An antibody that holds this site has to solve two chemical problems at once. Parts of the surface are greasy, with leucine, valine, isoleucine and proline, and reward snug nonpolar or aromatic side chains. Close by lie acids and an arginine, which call for a partner of suitable charge or a hydrogen bond. A side chain that suits one part may be a poor fit a few residues away.

The target is a 3-hydroxyacyl-[acyl-carrier-protein] dehydratase from Bacteroidota, an enzyme family that works in bacterial fatty acid synthesis. The binder is an antibody Fv. Here "binding" always means a computer's prediction: structures and outcomes alike are computed, not measured.

Target sequence: MKLNGDFYDLVASLPASAGVVYGFDVKLNPEHMIYKAHFPGYPVTPGVCLLQMAAELASIAENRLLEAHIVKNMKFTDVVSPERDTRLTFIFTSRVPVEGTGVKVQGEIIETGCPERVFSKFSLTLTDRNF

Starting antibody: VH: EVQLLESGPGLVKPSQTLSLTCTVSGGSISTKYLSWSWIRQHPGKGLEWIGYIYSDGNTSYNPSLKSRVAMSVDTSKNQFSLTLSSVTAADTAVYYCARLDQLFLWFDIWGQGTLVTVSS VL: DIQMTQSPSSLSASVGDRVTIACRASQSIGNKLNWYQQKPGKAPKLLIYAANVLQSGVPSRFSGSGSGTDFTLTISSVRPEDFATYFCQQYLEEPFTFGQGTKVDIK

The predicted pose of the binder on its target:
């Protein structure tokens, strides 16, 4: 499933900085049909969508088609409401190549412009999809 | 709501050390991905970045001022400070403290500014 | 150091006018440019980042454009609250540097 350009749009890539391997400013589409089907009177961003977004953004940064193979940890510390929280920043704090075709990434999802508000922390092993 | 407020003497004699403190309220100086900056505005001129400091004490200074500048942070008081040694009339300016978002490299919250005059 | 040059230094506009402000970098900075608004006696306020992305809460009459060395801030229809001085700032590299400012006055 591809969410980029449909469920969310990439607004900007972050500049390089200490402690951030790569990062992305994104805008959610609050009118997306996932919100209508999943939580039609009280929309909540599904955790599986946030996971897919992280994999897609990592794929952009790595210039590879990657998918989540192992979710070591994905902790959801706050709810992403599409009515209130449409601007998110995905921060990748480490990347380590793994033997074979994968990469281990760690990172977090925060409110854009408000880094004290953390929505999720994640640790994922991503692998190449078929070329 | 995060707010920043500069404090310190408004008049400094030439060759003395200028000393300013910025107090952060409504948020923590230790917030991840943030650093704390001093920026000055000379009379009738633009803005000059002086430097920034992280809550762990790591600094970066404008090379033009590096030999005279020191910054420090006191996390228990939620404050950070600037010293500028050997001042001259050329150091007369409005001094702002500002929050630097290290993810986006923007200065999103500024203090009101304090005028420092260097005069005999 | 990367020098930032703004033009004009000042301009006069009537309410409803389209205003454009130019910012030129001494070398290519890609899209690494922020715009600030400063009202008299107040600190600057961030308006635009990444050359063309509006900060949250900034009216849609503001827009930014350009890349490389030449950038423009546009106010499509000036309102009374827009009379201020505008600064560009590069963030490609330290030291961070600002333009000298453009003052927008009411006609």

HC and LC mark the binder's heavy and light chains, and residues are numbered sequentially along each chain. In the starting model, HC Y33 lies against target V20, I91 and P115 and hydrogen-bonds to target E108, which also forms a salt bridge with HC K32. HC L103 and HC F104 cover target L14, while LC Y49 hydrogen-bonds to target D25 and R87. Each round mutates the current lead, which at first is this starting antibody.

## Round 1: HC L103K, LC Y49R

Q: HC L103 sits in CDR-H3 and LC Y49 in the light-chain framework. What happens when both become basic?

A: The pair comes out far behind in the prediction, and the current lead stays. HC L103 had rested on target L14 and I91, and LC Y49 had hydrogen-bonded to target D25 and R87. With both mutations, the model finds no dependable placement. A likely reason is that lysine brings charge to a greasy contact, but the round cannot separate the two changes.

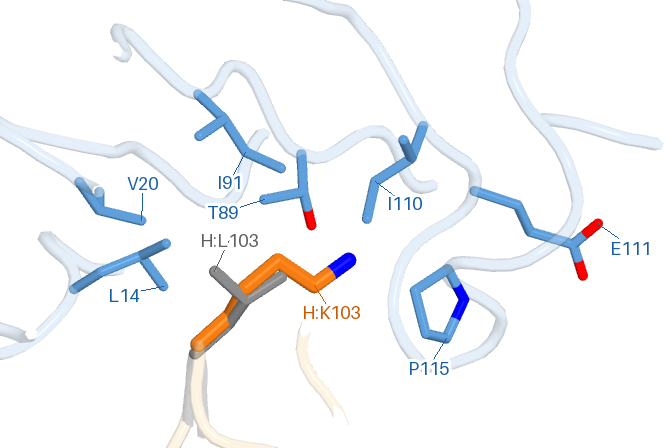
HC L103K laid onto the earlier design's pose, with the old side chain in gray, the new one in orange and target residues including L14, V20 and I91 in blue. The close-ups each come from a single predicted structure, whose polar contacts are dashed; the text counts only contacts that most of the models share.

## Round 2: HC T31D, HC Y33A, HC F104L

Q: Two CDR-H1 positions and one in CDR-H3 change together. Can the interface absorb D31, A33 and L104?

A: This triple mutation is predicted to be strongly deleterious, so the lead is unchanged. Before it, HC T31 met target P115 and E116, HC Y33 covered V20, I91 and P115 while bonding to E108, and HC F104 reached L14, D25, T89 and T112. Afterward no trustworthy pose remains. Alanine has neither the ring nor the hydroxyl of tyrosine, which may contribute, though the blame cannot be divided.

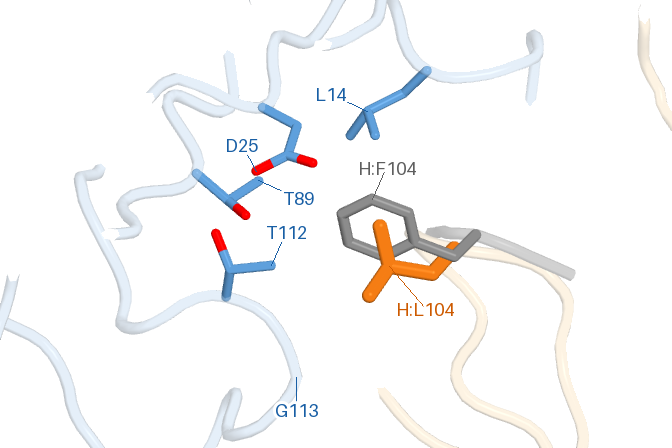
HC F104L laid onto the earlier design's pose, near target L14, D25, T89 and T112.

## Round 3: HC D101E, HC D108N, LC Y91R

Q: HC D101 and HC D108 are acids in CDR-H3, and LC Y91 belongs to CDR-L3. How does the model judge a longer acid, a neutral amide and an arginine in their places?

A: It judges the combination much less likely to bind, and the lead stands. Both aspartates had only grazed target G113, whereas LC Y91 lay firmly against target P15. The variant's pose is too uncertain to read. Losing an aromatic ring beside proline is a plausible cause, but it is not isolated here.

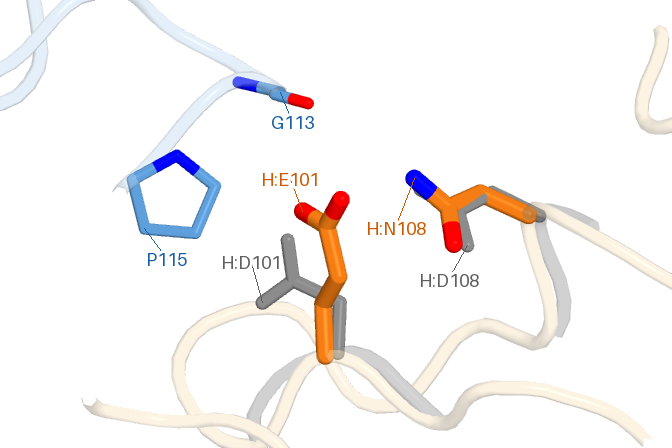
HC D101E and HC D108N laid onto the earlier design's pose, beside target G113 and P115.

## Round 4: HC Y33M

Q: HC Y33, in CDR-H1, is mutated alone. Will methionine, flexible and nonpolar, do instead?

A: The mutation underperforms in silico by a wide margin and is not kept. Tyrosine had touched target V20, I91, E108 and P115 and hydrogen-bonded to E108; with methionine, the model cannot place the complex reliably. Because nothing else changes, the loss belongs to this position. Methionine keeps greasy bulk but lacks the aromatic ring and hydroxyl, so bulk alone is probably not enough.

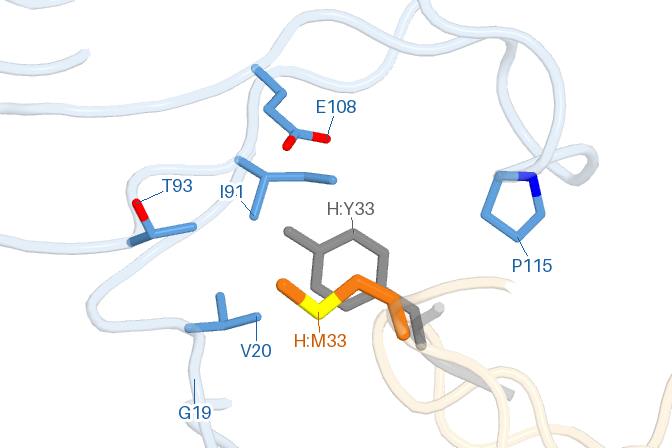
HC Y33M near target V20, I91, E108 and P115.

## Round 5: HC Y33D

Q: The same CDR-H1 position now receives a short, negatively charged side chain. Does aspartate suit it?

A: HC Y33D is predicted to destabilize the complex severely, leaving the lead as it was. The contacts with target V20, I91, E108 and P115 can no longer be assigned with any confidence. Aspartate gives up tyrosine's ring and puts a negative charge near the acidic E108, a likely source of repulsion.

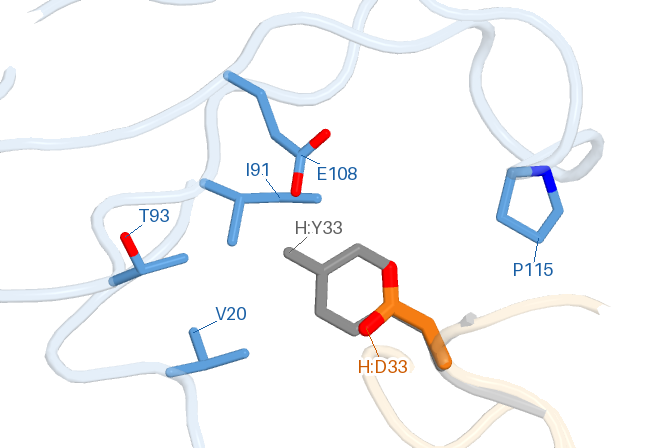
HC Y33D laid onto the earlier design's pose, near target V20, I91, E108 and P115.

## Round 6: LC V53Q

Q: LC V53 is a small greasy residue in CDR-L2. What does a longer, polar glutamine do there?

A: It comes out behind in the prediction, plainly but not drastically, and the lead is retained. Valine rests on target V11, and glutamine does too, so the listed contact does not explain the drop. One possibility is that a polar amide is a poorer neighbor for a nonpolar valine.

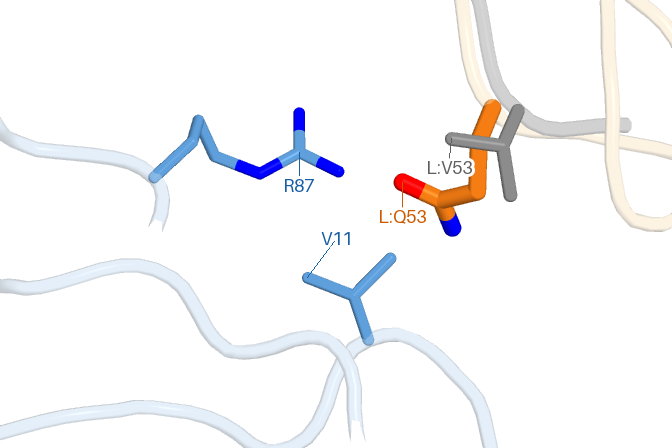
LC V53Q near target V11 and R87.

## Round 7: HC T31I

Q: HC T31, in CDR-H1, is small and carries a hydroxyl. Does greasier isoleucine change the picture?

A: The mutation is predicted to be neutral, and the lead is not replaced. HC T31 had sat against target P115 and E116; isoleucine only brushes them. Nearby, HC K32 loses its salt bridge with E108 and HC Y33 loses its contacts with that acid. In exchange, HC V2 meets E116, HC K32 meets G19 and HC R99 meets P115. The gains may roughly offset the losses.

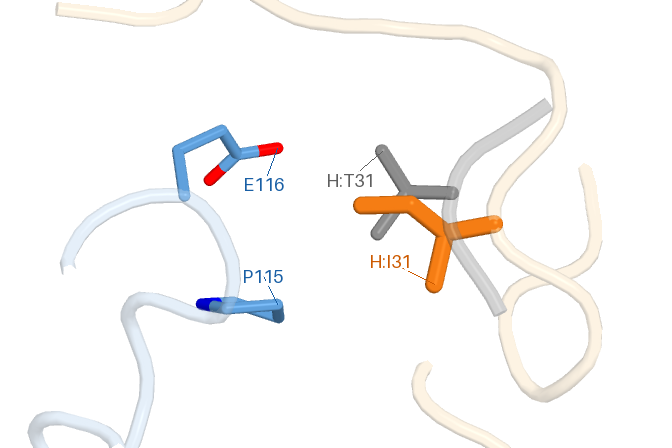
HC T31I with the old binder laid onto the new pose, near target P115 and E116.

## Round 8: HC D101F, HC L103I

Q: Both positions are in CDR-H3. What follows when an acid becomes a large aromatic and leucine becomes its branched isomer?

A: The pair is far less likely to bind, by the model, so the lead remains. Yet contacts increase: HC F101 lies on target G113 and P115, HC I103 keeps L14 and I91 and adds V20, and HC W106 reaches G113. Only HC Y33's contact with P115 is lost. These contacts do not account for so large a drop, and more touching is evidently not always better.

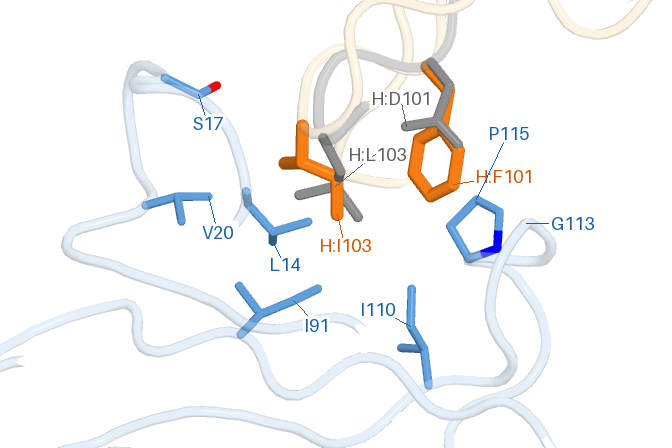
HC L103I and HC D101F near target L14, V20, I91, G113 and P115.

## Round 9: HC R99A, LC Y91A

Q: HC R99 is in CDR-H3 and LC Y91 in CDR-L3. Can both be trimmed to alanine?

A: Together they are predicted to be strongly deleterious, and the lead carries on. HC R99 had made slight contact with target G113 and E116, while LC Y91 had covered P15. The trimmed version yields no reliable pose. Alanine cannot replace tyrosine's aromatic surface, which may matter here, but the arginine's share is unknown.

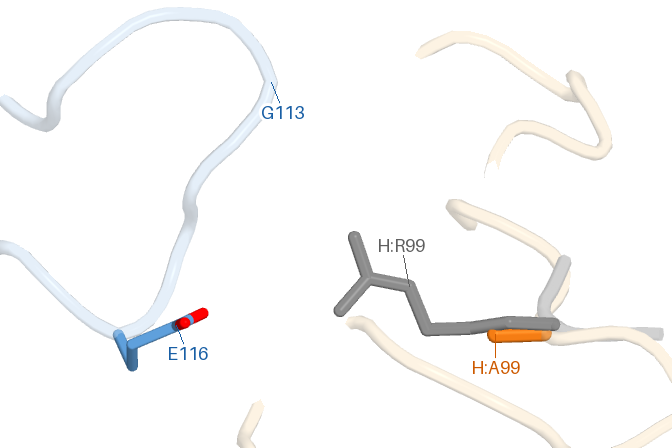
HC R99A near target G113 and E116.

## Round 10: HC Y33H, HC L103V

Q: Histidine keeps a ring at CDR-H1 position 33, and valine keeps CDR-H3 position 103 greasy. Are these gentler swaps tolerated?

A: No; the combination underperforms in silico by a large margin, and the lead holds. The starting residues had shared target I91, with HC Y33 also bonding to E108 and HC L103 also touching L14. Now the placement is unreliable. Histidine lacks tyrosine's hydroxyl and valine is smaller than leucine, so either could leave contacts unfilled.

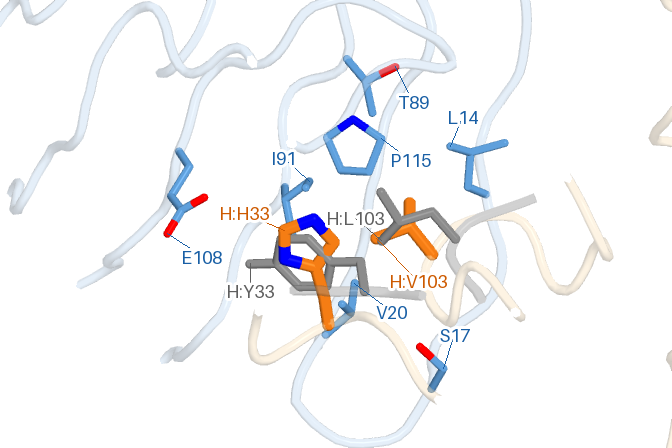
HC L103V and HC Y33H near target L14, V20, I91, E108 and P115.

## Round 11: LC K32E

Q: LC K32, in CDR-L1, is basic. What does reversing its charge do?

A: LC K32E comes out ahead in the prediction, by a clear step, and becomes the current lead. The contacts offer no explanation: lysine and glutamate each make only a light touch on target P15. The benefit belongs to this mutation, since it is alone, but its cause stays open.

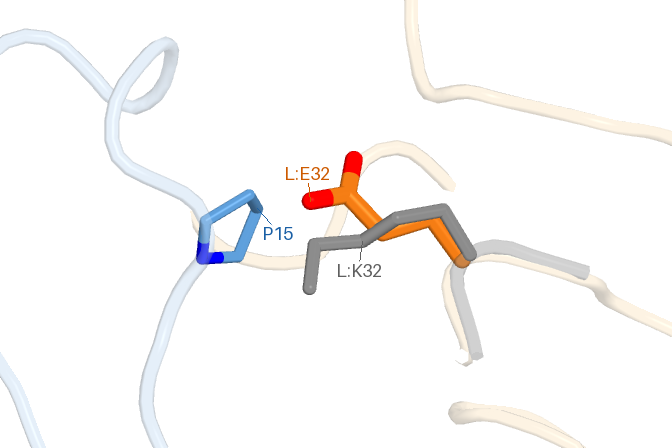
LC K32E beside target P15.

## Round 12: HC D101N, LC V53A, LC Q55K

Q: On the new lead, CDR-H3 loses an acid while CDR-L2 gets a smaller residue at 53 and a basic one at 55. What is the joint effect?

A: The trio is predicted to stabilize the complex, and all three mutations are carried forward. HC N101 grazes target P115 as well as G113. LC A53 touches V11 more lightly than valine did, and LC 55 has no lasting target contact before or after. HC L105 gives up P15, but the backbone of LC L54 gains a hydrogen bond to R87. That bond may help; no single mutation can claim the gain.

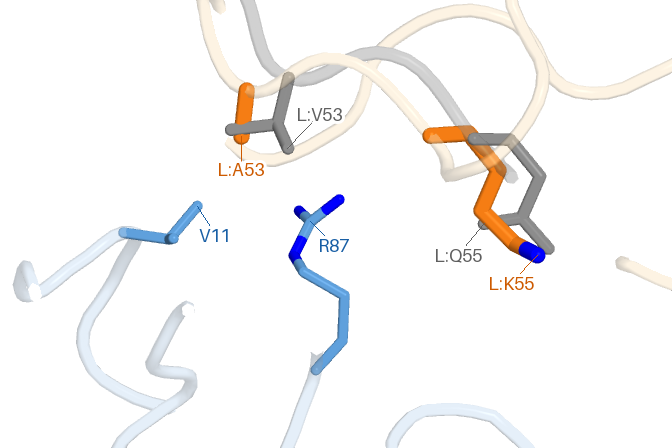
LC V53A and LC Q55K near target V11 and R87.

## Round 13: HC N101D, HC F104H

Q: In CDR-H3, position 101 returns to its original aspartate and F104 becomes histidine, a smaller, more polar aromatic. Does the pair help?

A: It outperforms the current lead in silico, clearly, and replaces it. HC F104 had spread over target L14, D25, T89 and T112. HC H104 keeps L14 and D25, now with a hydrogen bond to D25. HC D101 touches only G113, HC L105 gains S17, and LC Y49 loses its bond to R87. Histidine's ability to bond with an acid is a plausible advantage, though the two mutations are not separated.

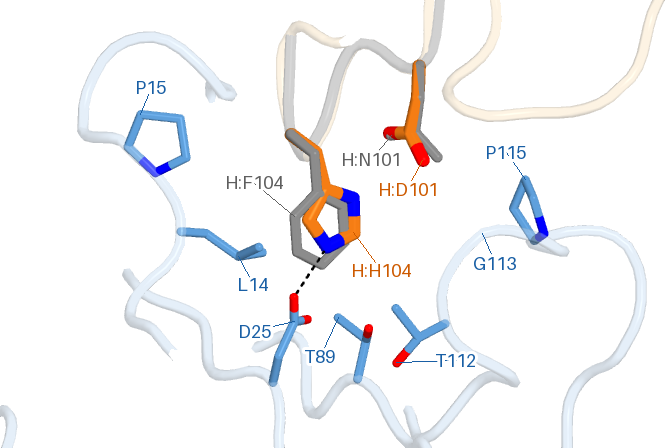
HC F104H and HC N101D near target L14, D25, T89, T112 and G113.

## Round 14: HC L34F, LC Y49V, LC A53S

Q: CDR-H1 gains a ring, the light-chain framework loses one, and CDR-L2 gains a small hydroxyl. How does the lead respond?

A: The triple mutation is predicted to destabilize the complex strongly, so none is kept. HC F34 still covers target P115 and LC S53 still grazes V11, but LC V49 loses the contact and hydrogen bond that tyrosine made with D25. Elsewhere, HC Y33 loses its packing against E108, HC R99 its bond to the G113 backbone, and HC L105 its contact with S17. Valine's side chain cannot hydrogen-bond, which may explain part of the fall.

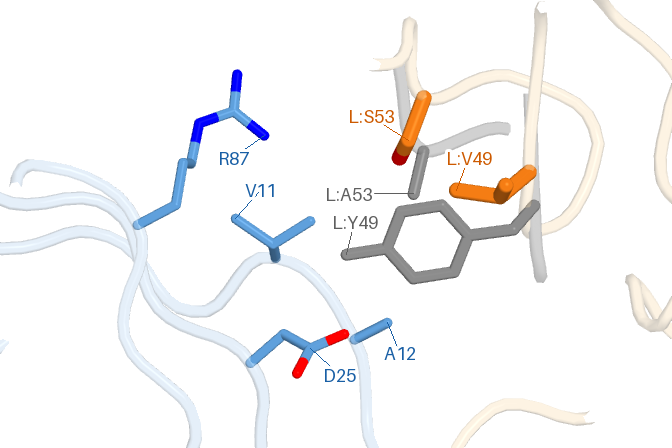
LC Y49V and LC A53S near target V11, A12, D25 and R87.

## Round 15: HC Q102Y, LC Y91H

Q: HC Q102 in CDR-H3 becomes tyrosine, and LC Y91 in CDR-L3 becomes histidine. Is one aromatic as good as another?

A: The pair is less likely to bind, by the model, and the lead is kept. The contacts look unchanged: position 102 skims target A18 and position 91 rests on P15, before and after. They therefore leave the decline unexplained, and either mutation could be responsible.

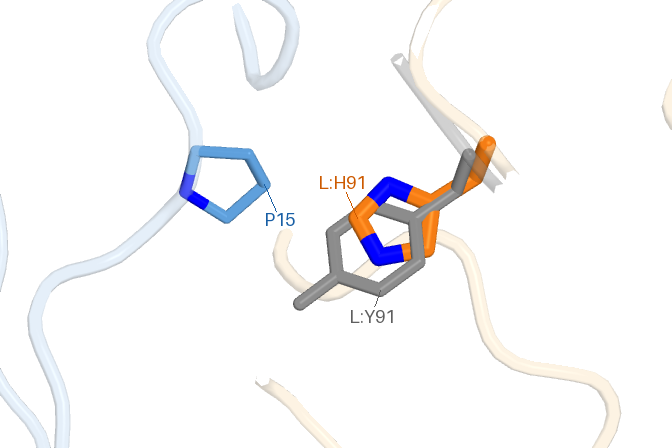
LC Y91H beside target P15.

## Round 16: HC H104I, HC L105W, LC S56D

Q: CDR-H3 swaps histidine for isoleucine and leucine for bulky tryptophan, while CDR-L2 gains an acid. Can the lead take all three?

A: The set falls far behind in the prediction and is dropped. In the lead, HC H104 bonds to target D25 and covers L14, HC L105 rests on P15 and S17, and LC S56 lightly meets R87. None of this can be placed dependably in the variant. Isoleucine cannot form a side-chain hydrogen bond to D25, one possible factor among three.

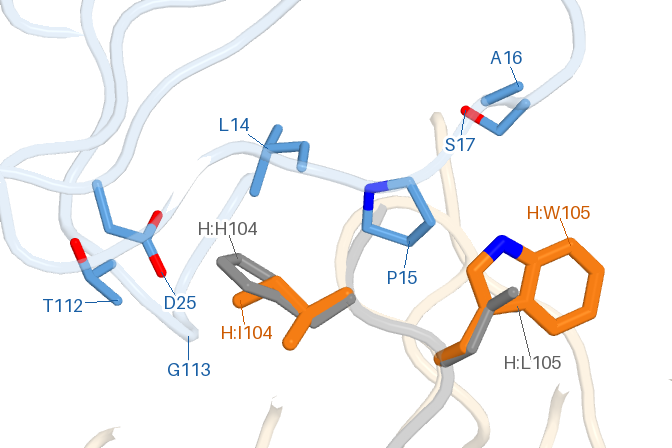
HC H104I and HC L105W near target L14, P15, S17 and D25.

## Round 17: HC T31G, HC Y33D

Q: CDR-H1 loses a small side chain at 31 and again tries aspartate at 33. Does the newer lead accept them?

A: The pair is predicted to be deleterious, by a plain margin, and the lead remains. HC G31 only skims target E116. HC D33 keeps P115 but loses I91 and both the packing and the hydrogen bond to E108. HC L103 also lets go of L14, and HC L105 of S17. Aspartate is small and shares E108's negative charge, which probably contributes.

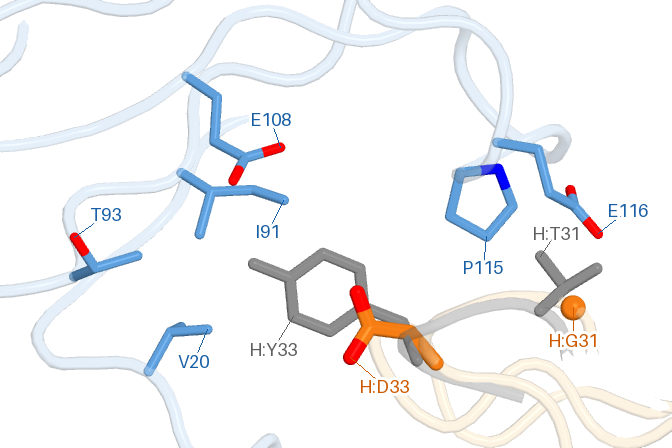
HC Y33D and HC T31G near target I91, E108, P115 and E116.

## The final design

The best design overall is the lead set in round 13. It differs from the start by HC F104H, LC K32E, LC V53A and LC Q55K, and is predicted to bind far better than the starting antibody.

Final antibody: VH: EVQLLESGPGLVKPSQTLSLTCTVSGGSISTKYLSWSWIRQHPGKGLEWIGYIYSDGNTSYNPSLKSRVAMSVDTSKNQFSLTLSSVTAADTAVYYCARLDQLHLWFDIWGQGTLVTVSS VL: DIQMTQSPSSLSASVGDRVTIACRASQSIGNELNWYQQKPGKAPKLLIYAANALKSGVPSRFSGSGSGTDFTLTISSVRPEDFATYFCQQYLEEPFTFGQGTKVDIK

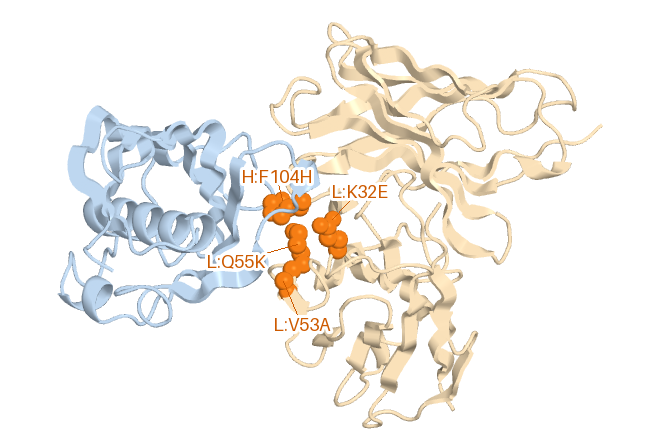
The whole final complex, with the target in pale blue, the binder in pale orange and the changed side chains as orange spheres.

## What this target wants from a binder

The predictions favor tyrosine at HC 33, against target I91, P115 and E108. Methionine and aspartate each fail there alone, so the site seems to want a ring and a hydroxyl together. The bond to E108 is not the whole story, because HC T31I loses it at no predicted cost.

Leucine is favored at HC 103, facing L14 and I91; lysine, isoleucine and valine all accompany large losses, though always with other mutations. At HC 104, histidine looks best placed to satisfy both L14 and D25, with the same caution. Tyrosine at LC 49, bonding to D25, and at LC 91, against P15, is also favored, but their replacements were never tested alone.

Near V11, LC 53 disfavors glutamine and accepts alanine within a helpful trio. At LC 32, glutamate is better than lysine for reasons the contacts do not show.

What to avoid, then, is an acid beside E108, charge against the greasy patch, and the assumption that extra contacts mean stronger predicted binding.